Side-chain replacements in a nanobody against a MerR family regulator

An arginine stood out among the largely hydrophobic helical residues at the centre of this site, offering both a charged tip for a salt bridge and a long aliphatic stem for packing. It belonged to the target, a MerR family transcriptional regulator from Actinomycetes, possibly represented here by one domain. All structures and binding effects below were computed, not measured.

Target sequence: MSQDSAEQIDISADRHIQIGEVAERTELSIKTIRHYDDVGLVTPTERSVGGFRLYTETDVQRLLVIRRMKPLGFTLDEMRQLLGSLAILDSDAQGQDKAAAQAFLAECHT

Starting nanobody sequence: EVQLVESGGGLVQPGGSLRLSCAASGRTSSTVAMGWYRQAPGKGRELVAGILGPGGATGYADSVKGRFTISRDNAKNTLYLQMNSLRPEDTAVYYCAFLVATYVDGVLETYDYWGQGTLVTVSS

Here is the predicted structure of the unmutated complex.
Amino acid sequence: MSQDSAEQIDISADRHIQIGEVAERTELSIKTIRHYDDVGLVTPTERSVGGFRLYTETDVQRLLVIRRMKPLGFTLDEMRQLLGSLAILDSDAQGQDKAAAQAFLAECHT
Amino acid sequence: EVQLVESGGGLVQPGGSLRLSCAASGRTSSTVAMGWYRQAPGKGRELVAGILGPGGATGYADSVKGRFTISRDNAKNTLYLQMNSLRPEDTAVYYCAFLVATYVDGVLETYDYWGQGTLVTVSS
């Protein structure tokens, strides 16, 4: 009884958004959103068992940033650099995460 | 928490040049893009030039490519728009904008900060 309901409730469903809702919220076509996945610009966090793309709220916000910049003709590589800078902001809990990342990078160079 | 003040607008003849400045103050460390918008009388606001935060890549709307140059001086925390070969259709209020991004509880949030605008009139 409750096990069937639990199996249909993905514990990440309240964090995950399918491509149709992403398109509605971003006002981008599904084709455009798939293209951004195909070229590695904005990739879904997960795929469902049925193969559907699952996006997060952060992925939607990344798409909205890209949409704002679209009239200015930036390249895909420039957009990747922009999105990479947003990931650095995610480590904004700041000194400890940066210190750990820097120590890891130093270890990899040796 | 970011304050932006534009200056440098004025009256200029067609073919003339003008340089706009945008002085930024407050917490600008999370700025991921900066740009200039303009709004002509009776029209919507349009993005005409932008700089991406890291790397400093610049982009322009087709209507201003080759005539306008966006730049920044990080030491002065100031964004510039050099406008050359001005035309009557460039007449507008020009707004500086900073796009700030941060994470709140693991979710990316973005904020737009705007100046009050500076008027550019291109007329003989």

Numbering ran sequentially along each chain, not by an antibody scheme. In the starting model, that arginine, target R68, paired with binder D112. The binder's CDR3 lay across target T58, Q61, V65 and L86, CDR1 and CDR2 covered target M69, F74 and L82, and framework Y60 made a backbone hydrogen bond with target L72. All replacements were in the binder, and the starting design was the first lead.

Trial 1. L99Y/Y103R/T110D changed three CDR3 residues: L99 had packed against target V65, Y103 against target T58, L89 and D90, and T110 had hydrogen-bonded to target R68. The predicted effect was strongly negative. The variant could not be placed reliably, so its contacts offered no explanation.

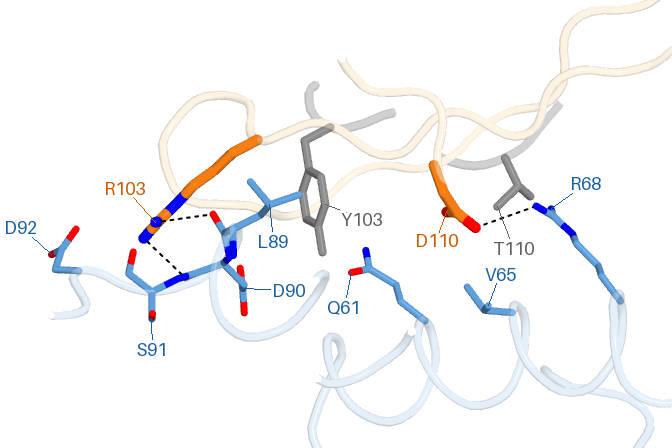
Y103R and T110D are shown near target R68, L89 and D90, with old side chains gray, new ones orange and target residues blue. In every panel, a dashed line is a polar contact in that particular model; the text goes by what most predictions agree on, which may be fewer bonds.

Trial 2. E109L replaced a CDR3 glutamate that had no consistent target contact. Computed binding went up, and this variant became the current lead. L109 rested against target L105. Elsewhere, binder S30 gained a hydrogen bond to target D97, while binder V107 and T110 reached target I11 and V65, respectively. Exchanging an unpaired charge for a leucine probably extended the hydrophobic interface.

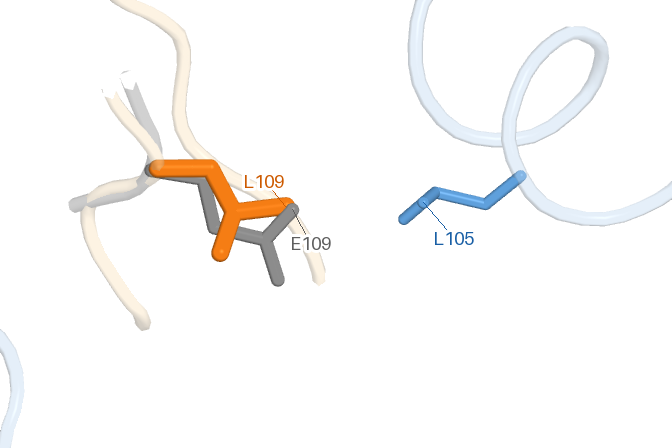
E109L is shown beside target L105, with the old binder laid onto the new pose.

Trial 3. V32Y enlarged a CDR1 valine that lay against target L82 and L86. Computed binding stayed about level, and the lead was kept. The tyrosine added target V65 and a hydrogen bond to target R68, but binder L99 and T110 lost V65, and T110 lost its hydrogen bond to target Q61. Gains and losses may have cancelled.

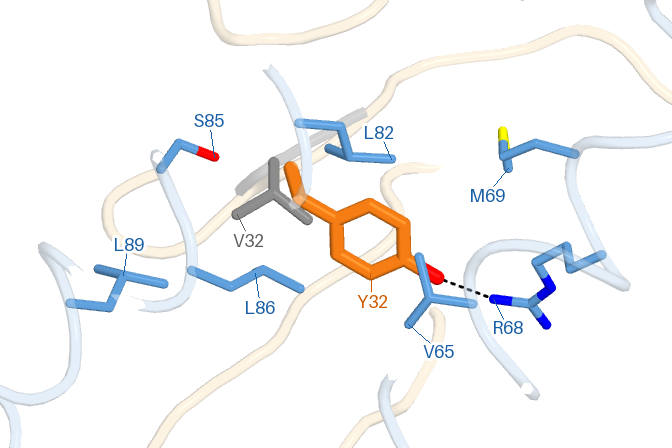
V32Y is shown among target V65, R68, L82 and L86.

Trial 4. V32I added one carbon to the same valine beside target L82 and L86. The predicted effect was neutral, so valine stayed. Isoleucine also reached target V65, while binder L99 lost it, suggesting that packing was redistributed rather than increased.

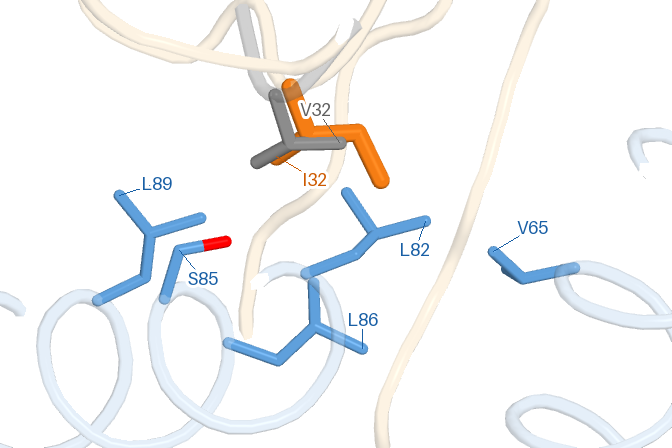
V32I is shown with target V65, L82 and L86.

Trial 5. A33L/L99I/A101G altered A33, which grazed target M69, L99, which lay against target V65 and R68, and A101, which skimmed target L86 and L89. The modelled interaction got weaker. L33 made only marginal contacts, I99 kept R68 but not V65, and binder hydrogen bonds to target D97 and Q61 gave way to others at T58 and R62. Altered branching or a flexible glycine may have unsettled CDR3, but neither was tested alone.

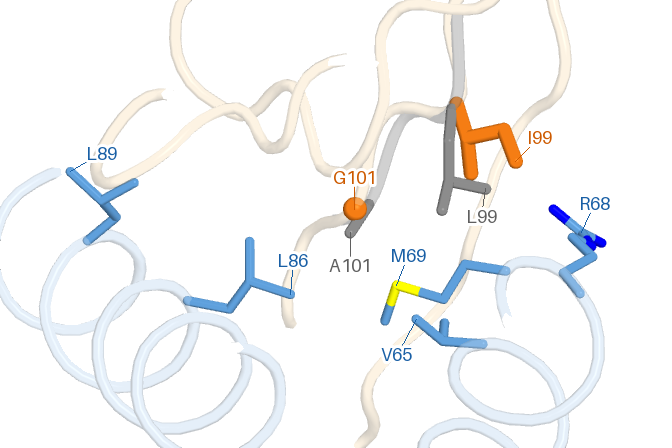
L99I and A101G are shown with target V65, R68 and L86.

Trial 6. S30I/L52I/A101M replaced a serine hydrogen-bonded to target D97, a CDR2 leucine seated on target F74, E78 and L82, and the alanine near target L86 and L89. Computed binding went down sharply. All three new side chains found packing partners, but the binder shifted, losing the backbone hydrogen bonds from its Y60 to target L72 and its L108 to target T58. The added hydrophobic contact apparently could not make up for that displacement.

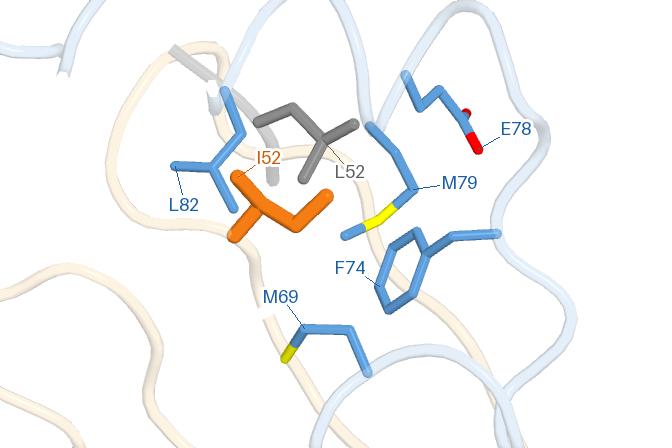
L52I is shown with target M69, F74 and L82.

Trial 7. L52P/Y103F/L109R changed the leucine on target F74, E78 and L82, the tyrosine against target D90, and the leucine on target L105. The modelled interaction got far weaker, and no dependable binding geometry emerged. Proline might have distorted CDR2, and arginine put a charge back at a hydrophobic contact, but the causes could not be separated.

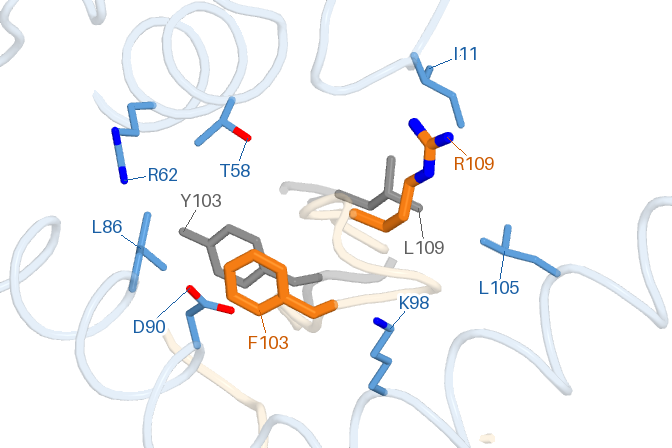
Y103F and L109R are overlaid on the earlier pose near target L86, D90 and L105.

Trial 8. In L52F/T102P/T110L, the leucine on target F74, E78 and L82 was replaced along with two threonines: T102 had touched target A101, and T110 target Q61 and V65. The predicted effect was large and negative. The binder's position became uncertain, possibly because of crowding by the larger side chains or a proline constraint on CDR3.

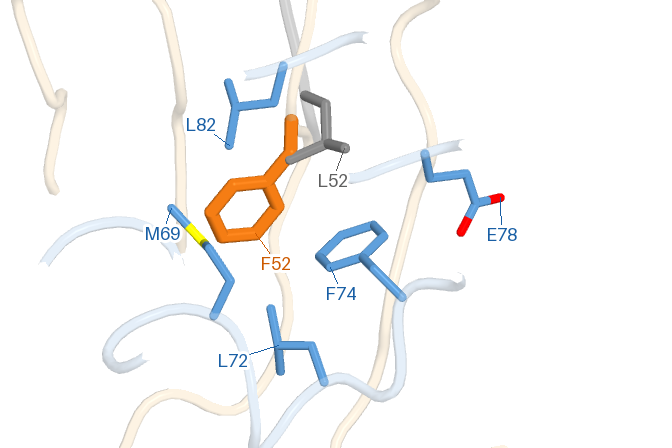
L52F is overlaid on the earlier pose near target M69, F74 and L82.

Trial 9. P54L replaced a CDR2 proline that lay on target Q81, L82 and S85. The modelled interaction was essentially unchanged, and proline was retained. Leucine kept only S85, while hydrogen bonds elsewhere were rearranged. The proline ring therefore seemed dispensable, although leucine offered no advantage.

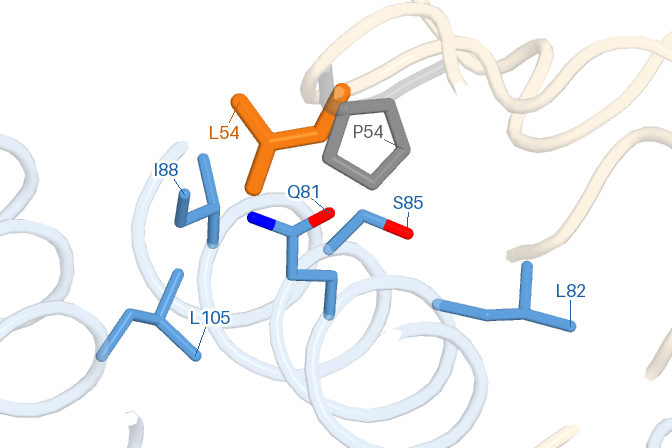
P54L is shown with target Q81, L82 and S85.

Trial 10. G59F put an aromatic ring on a CDR2 glycine that lightly brushed target L72 and F74. Computed binding went down steeply, and no credible complex was obtained. This single replacement suggested either too little room for a ring or a backbone that needed glycine.

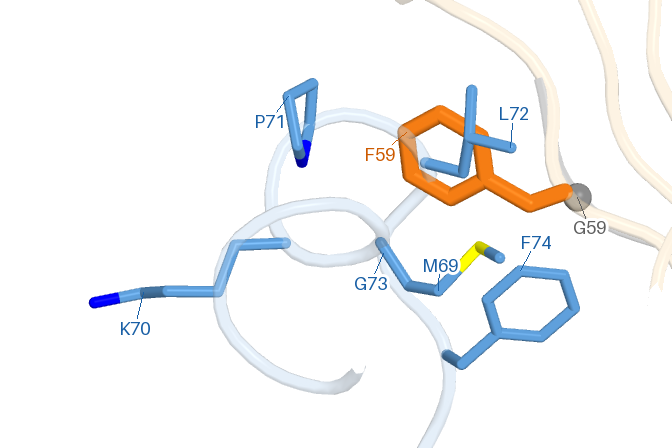
G59F is overlaid on the earlier pose near target L72, G73 and F74.

Trial 11. V32A/L52D/T58I changed the valine on target L82 and L86, the leucine on target F74, E78 and L82, and binder T58, at the edge of target F74. The predicted effect was strongly negative, with no trustworthy placement. Aspartate would plausibly be unwelcome on a hydrophobic patch beside acidic E78, though the other replacements may have contributed.

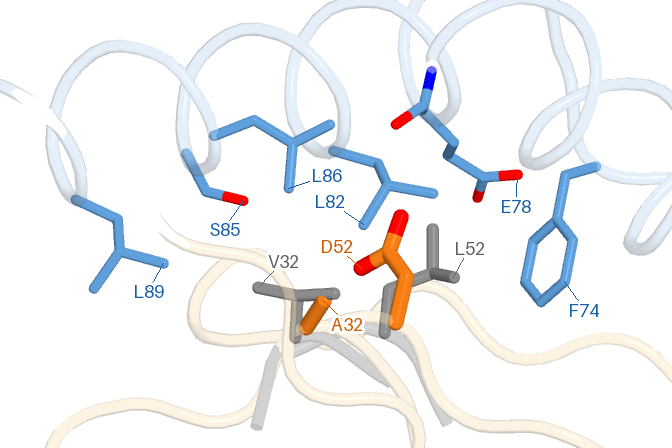
L52D and V32A are overlaid on the earlier pose near target F74, E78 and L82.

Trial 12. A33L/A57S/T110V replaced the alanine grazing target M69, a CDR2 alanine against target E78, and the threonine that hydrogen-bonded to target Q61 and touched V65. The modelled interaction got stronger, and this variant, still carrying E109L, became the current lead. Binder L33 and framework L47 now packed against target R68. V110 kept V65 and bonded to Q61 through its backbone, while S57 made only faint contact. Binder L52 traded target E78 and L82 for M69. Closer packing around the arginine may have helped, but A33L had also been part of the weaker trial 5 variant, so the credit belonged to the combination.

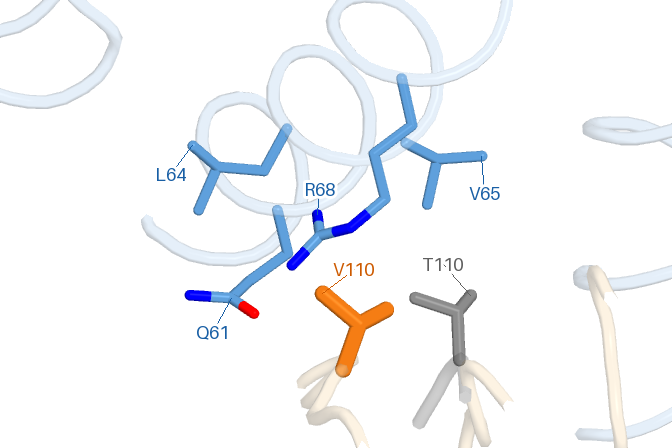
T110V is shown with target Q61, L64, V65 and R68.

Trial 13. G59F was applied to the current lead, where the glycine still brushed target L72 and F74. Computed binding again went far down. The ring reached L72, but the binder shifted, and its L33 and L47 both lost target R68. This supported the inference that a ring did not fit here.

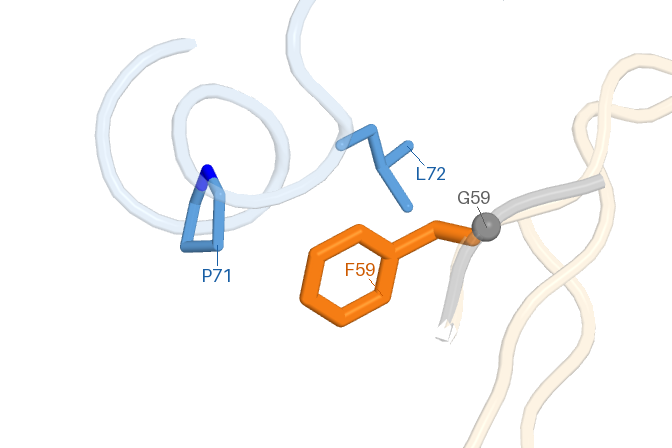
G59F is shown with target P71 and L72, with the old binder laid onto the new pose.

Trial 14. V104I lengthened a CDR3 valine with no persistent target contact. The predicted effect was neutral, and the replacement was not kept. Isoleucine touched target A101, apparently too peripheral a contact to matter.

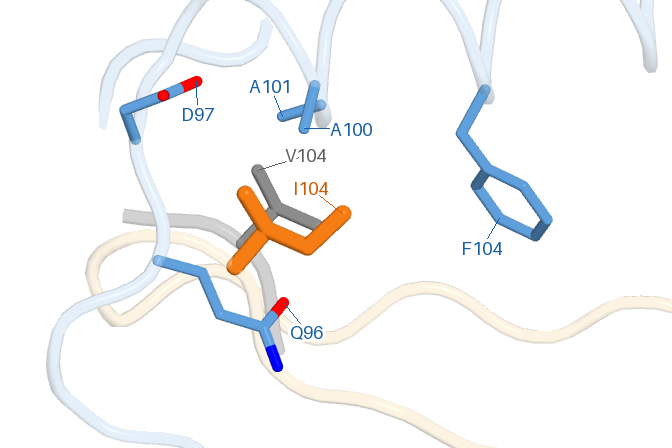
V104I is shown near target D97, A101 and F104, with the old binder laid onto the new pose.

Trial 15. V32I was tested on the current lead, whose valine touched only target L82. Computed binding held roughly steady, leaving the lead in place. Isoleucine added target V65 and L86, but binder P54 lost target S85 and binder L108 lost target R62. Extra bulk here again appeared to trade one contact for another.

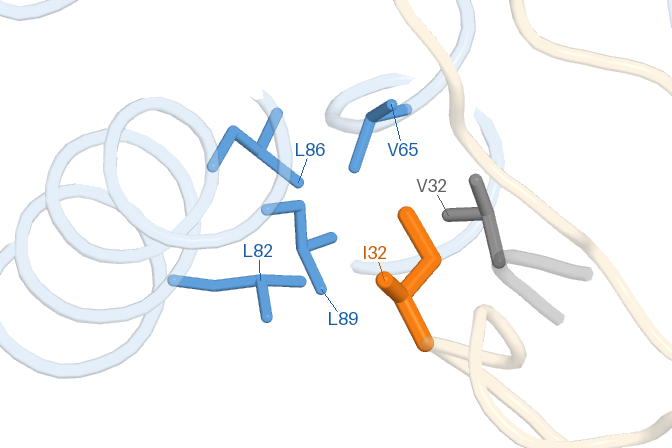
V32I is shown among target V65, L82, L86 and L89.

Trial 16. M34F/G56Y/D112W replaced two residues without stable target contacts and the aspartate salt-bridged to target R68. The modelled interaction got weaker. F34 and Y56 found no lasting partners. W112 lay against R68, but the salt bridge was gone, and binder L33 and L99 no longer packed there. Disruption around the arginine was a likely cause, though it was not isolated.

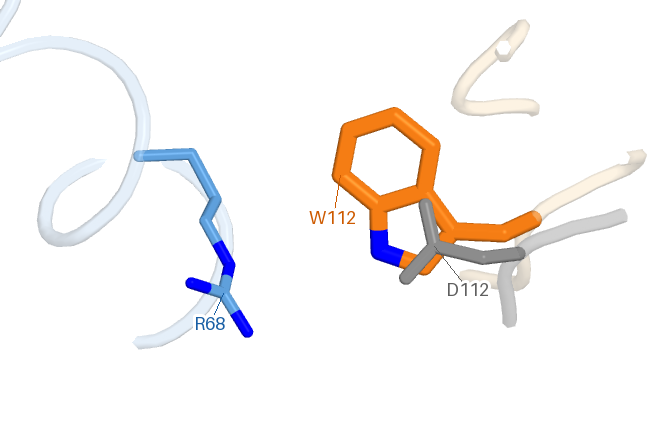
D112W is shown beside target R68.

Trial 17. V32Y/L99M/V107A changed residues that had touched target L82, R68 and E57, respectively. The predicted effect was negative. Y32 spread across target L82, S85, L86 and L89, and M99 kept R68, but A107 lost E57. The binder shifted, and its V110 lost the backbone bond to target Q61. Since V32Y alone had been neutral in an earlier lead, the CDR3 replacements or the combination may have been responsible.

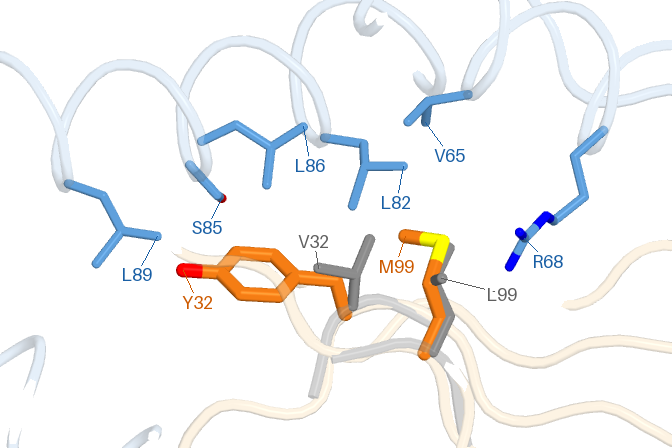
V32Y and L99M are shown near target R68, L82 and L86, with the old binder laid onto the new pose.

The best design overall came from trial 12 and carried A33L/A57S/E109L/T110V. Its predicted binding was better than that of the starting design, and its interface was modelled with moderate confidence.

Final sequence: EVQLVESGGGLVQPGGSLRLSCAASGRTSSTVLMGWYRQAPGKGRELVAGILGPGGSTGYADSVKGRFTISRDNAKNTLYLQMNSLRPEDTAVYYCAFLVATYVDGVLLVYDYWGQGTLVTVSS

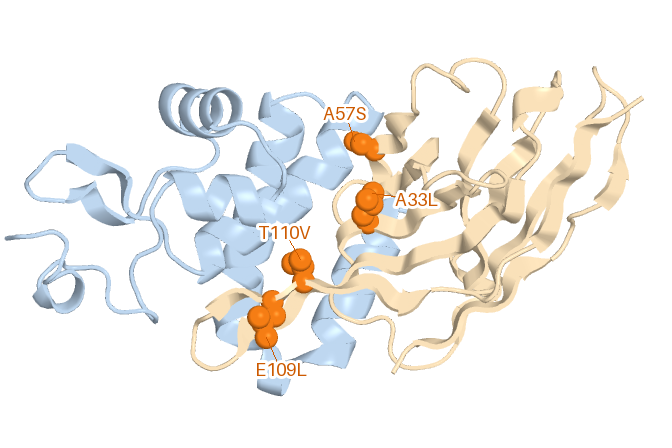
The whole final complex is shown with the target pale blue, the binder pale orange and side chains that differ from the start as orange spheres.

The predictions favored a binder that surrounded target R68 with leucines at 33, 47 and 99 and met its charge with D112. They also favored aliphatic side chains on hydrophobic patches: binder L52 on target M69 and F74, binder V110 on target V65, and binder L109, the only replacement that helped alone, although its contact with target L105 was not evident in the final model. Backbone hydrogen bonds from binder Y60, L108 and V110 to target L72, T58 and Q61 appeared to hold the alignment. Binder Y103 lay on target L86 and D90, and binder R27 formed a salt bridge with target D97.

The predictions disfavored phenylalanine in place of binder G59, and every combination that replaced binder L52, L99, Y103 or D112, although none of those four was changed alone. Larger side chains at binder positions 32, 54 and 104 were tolerated singly but brought no computed gain. Added contacts generally did not pay when they displaced the binder or its existing anchors.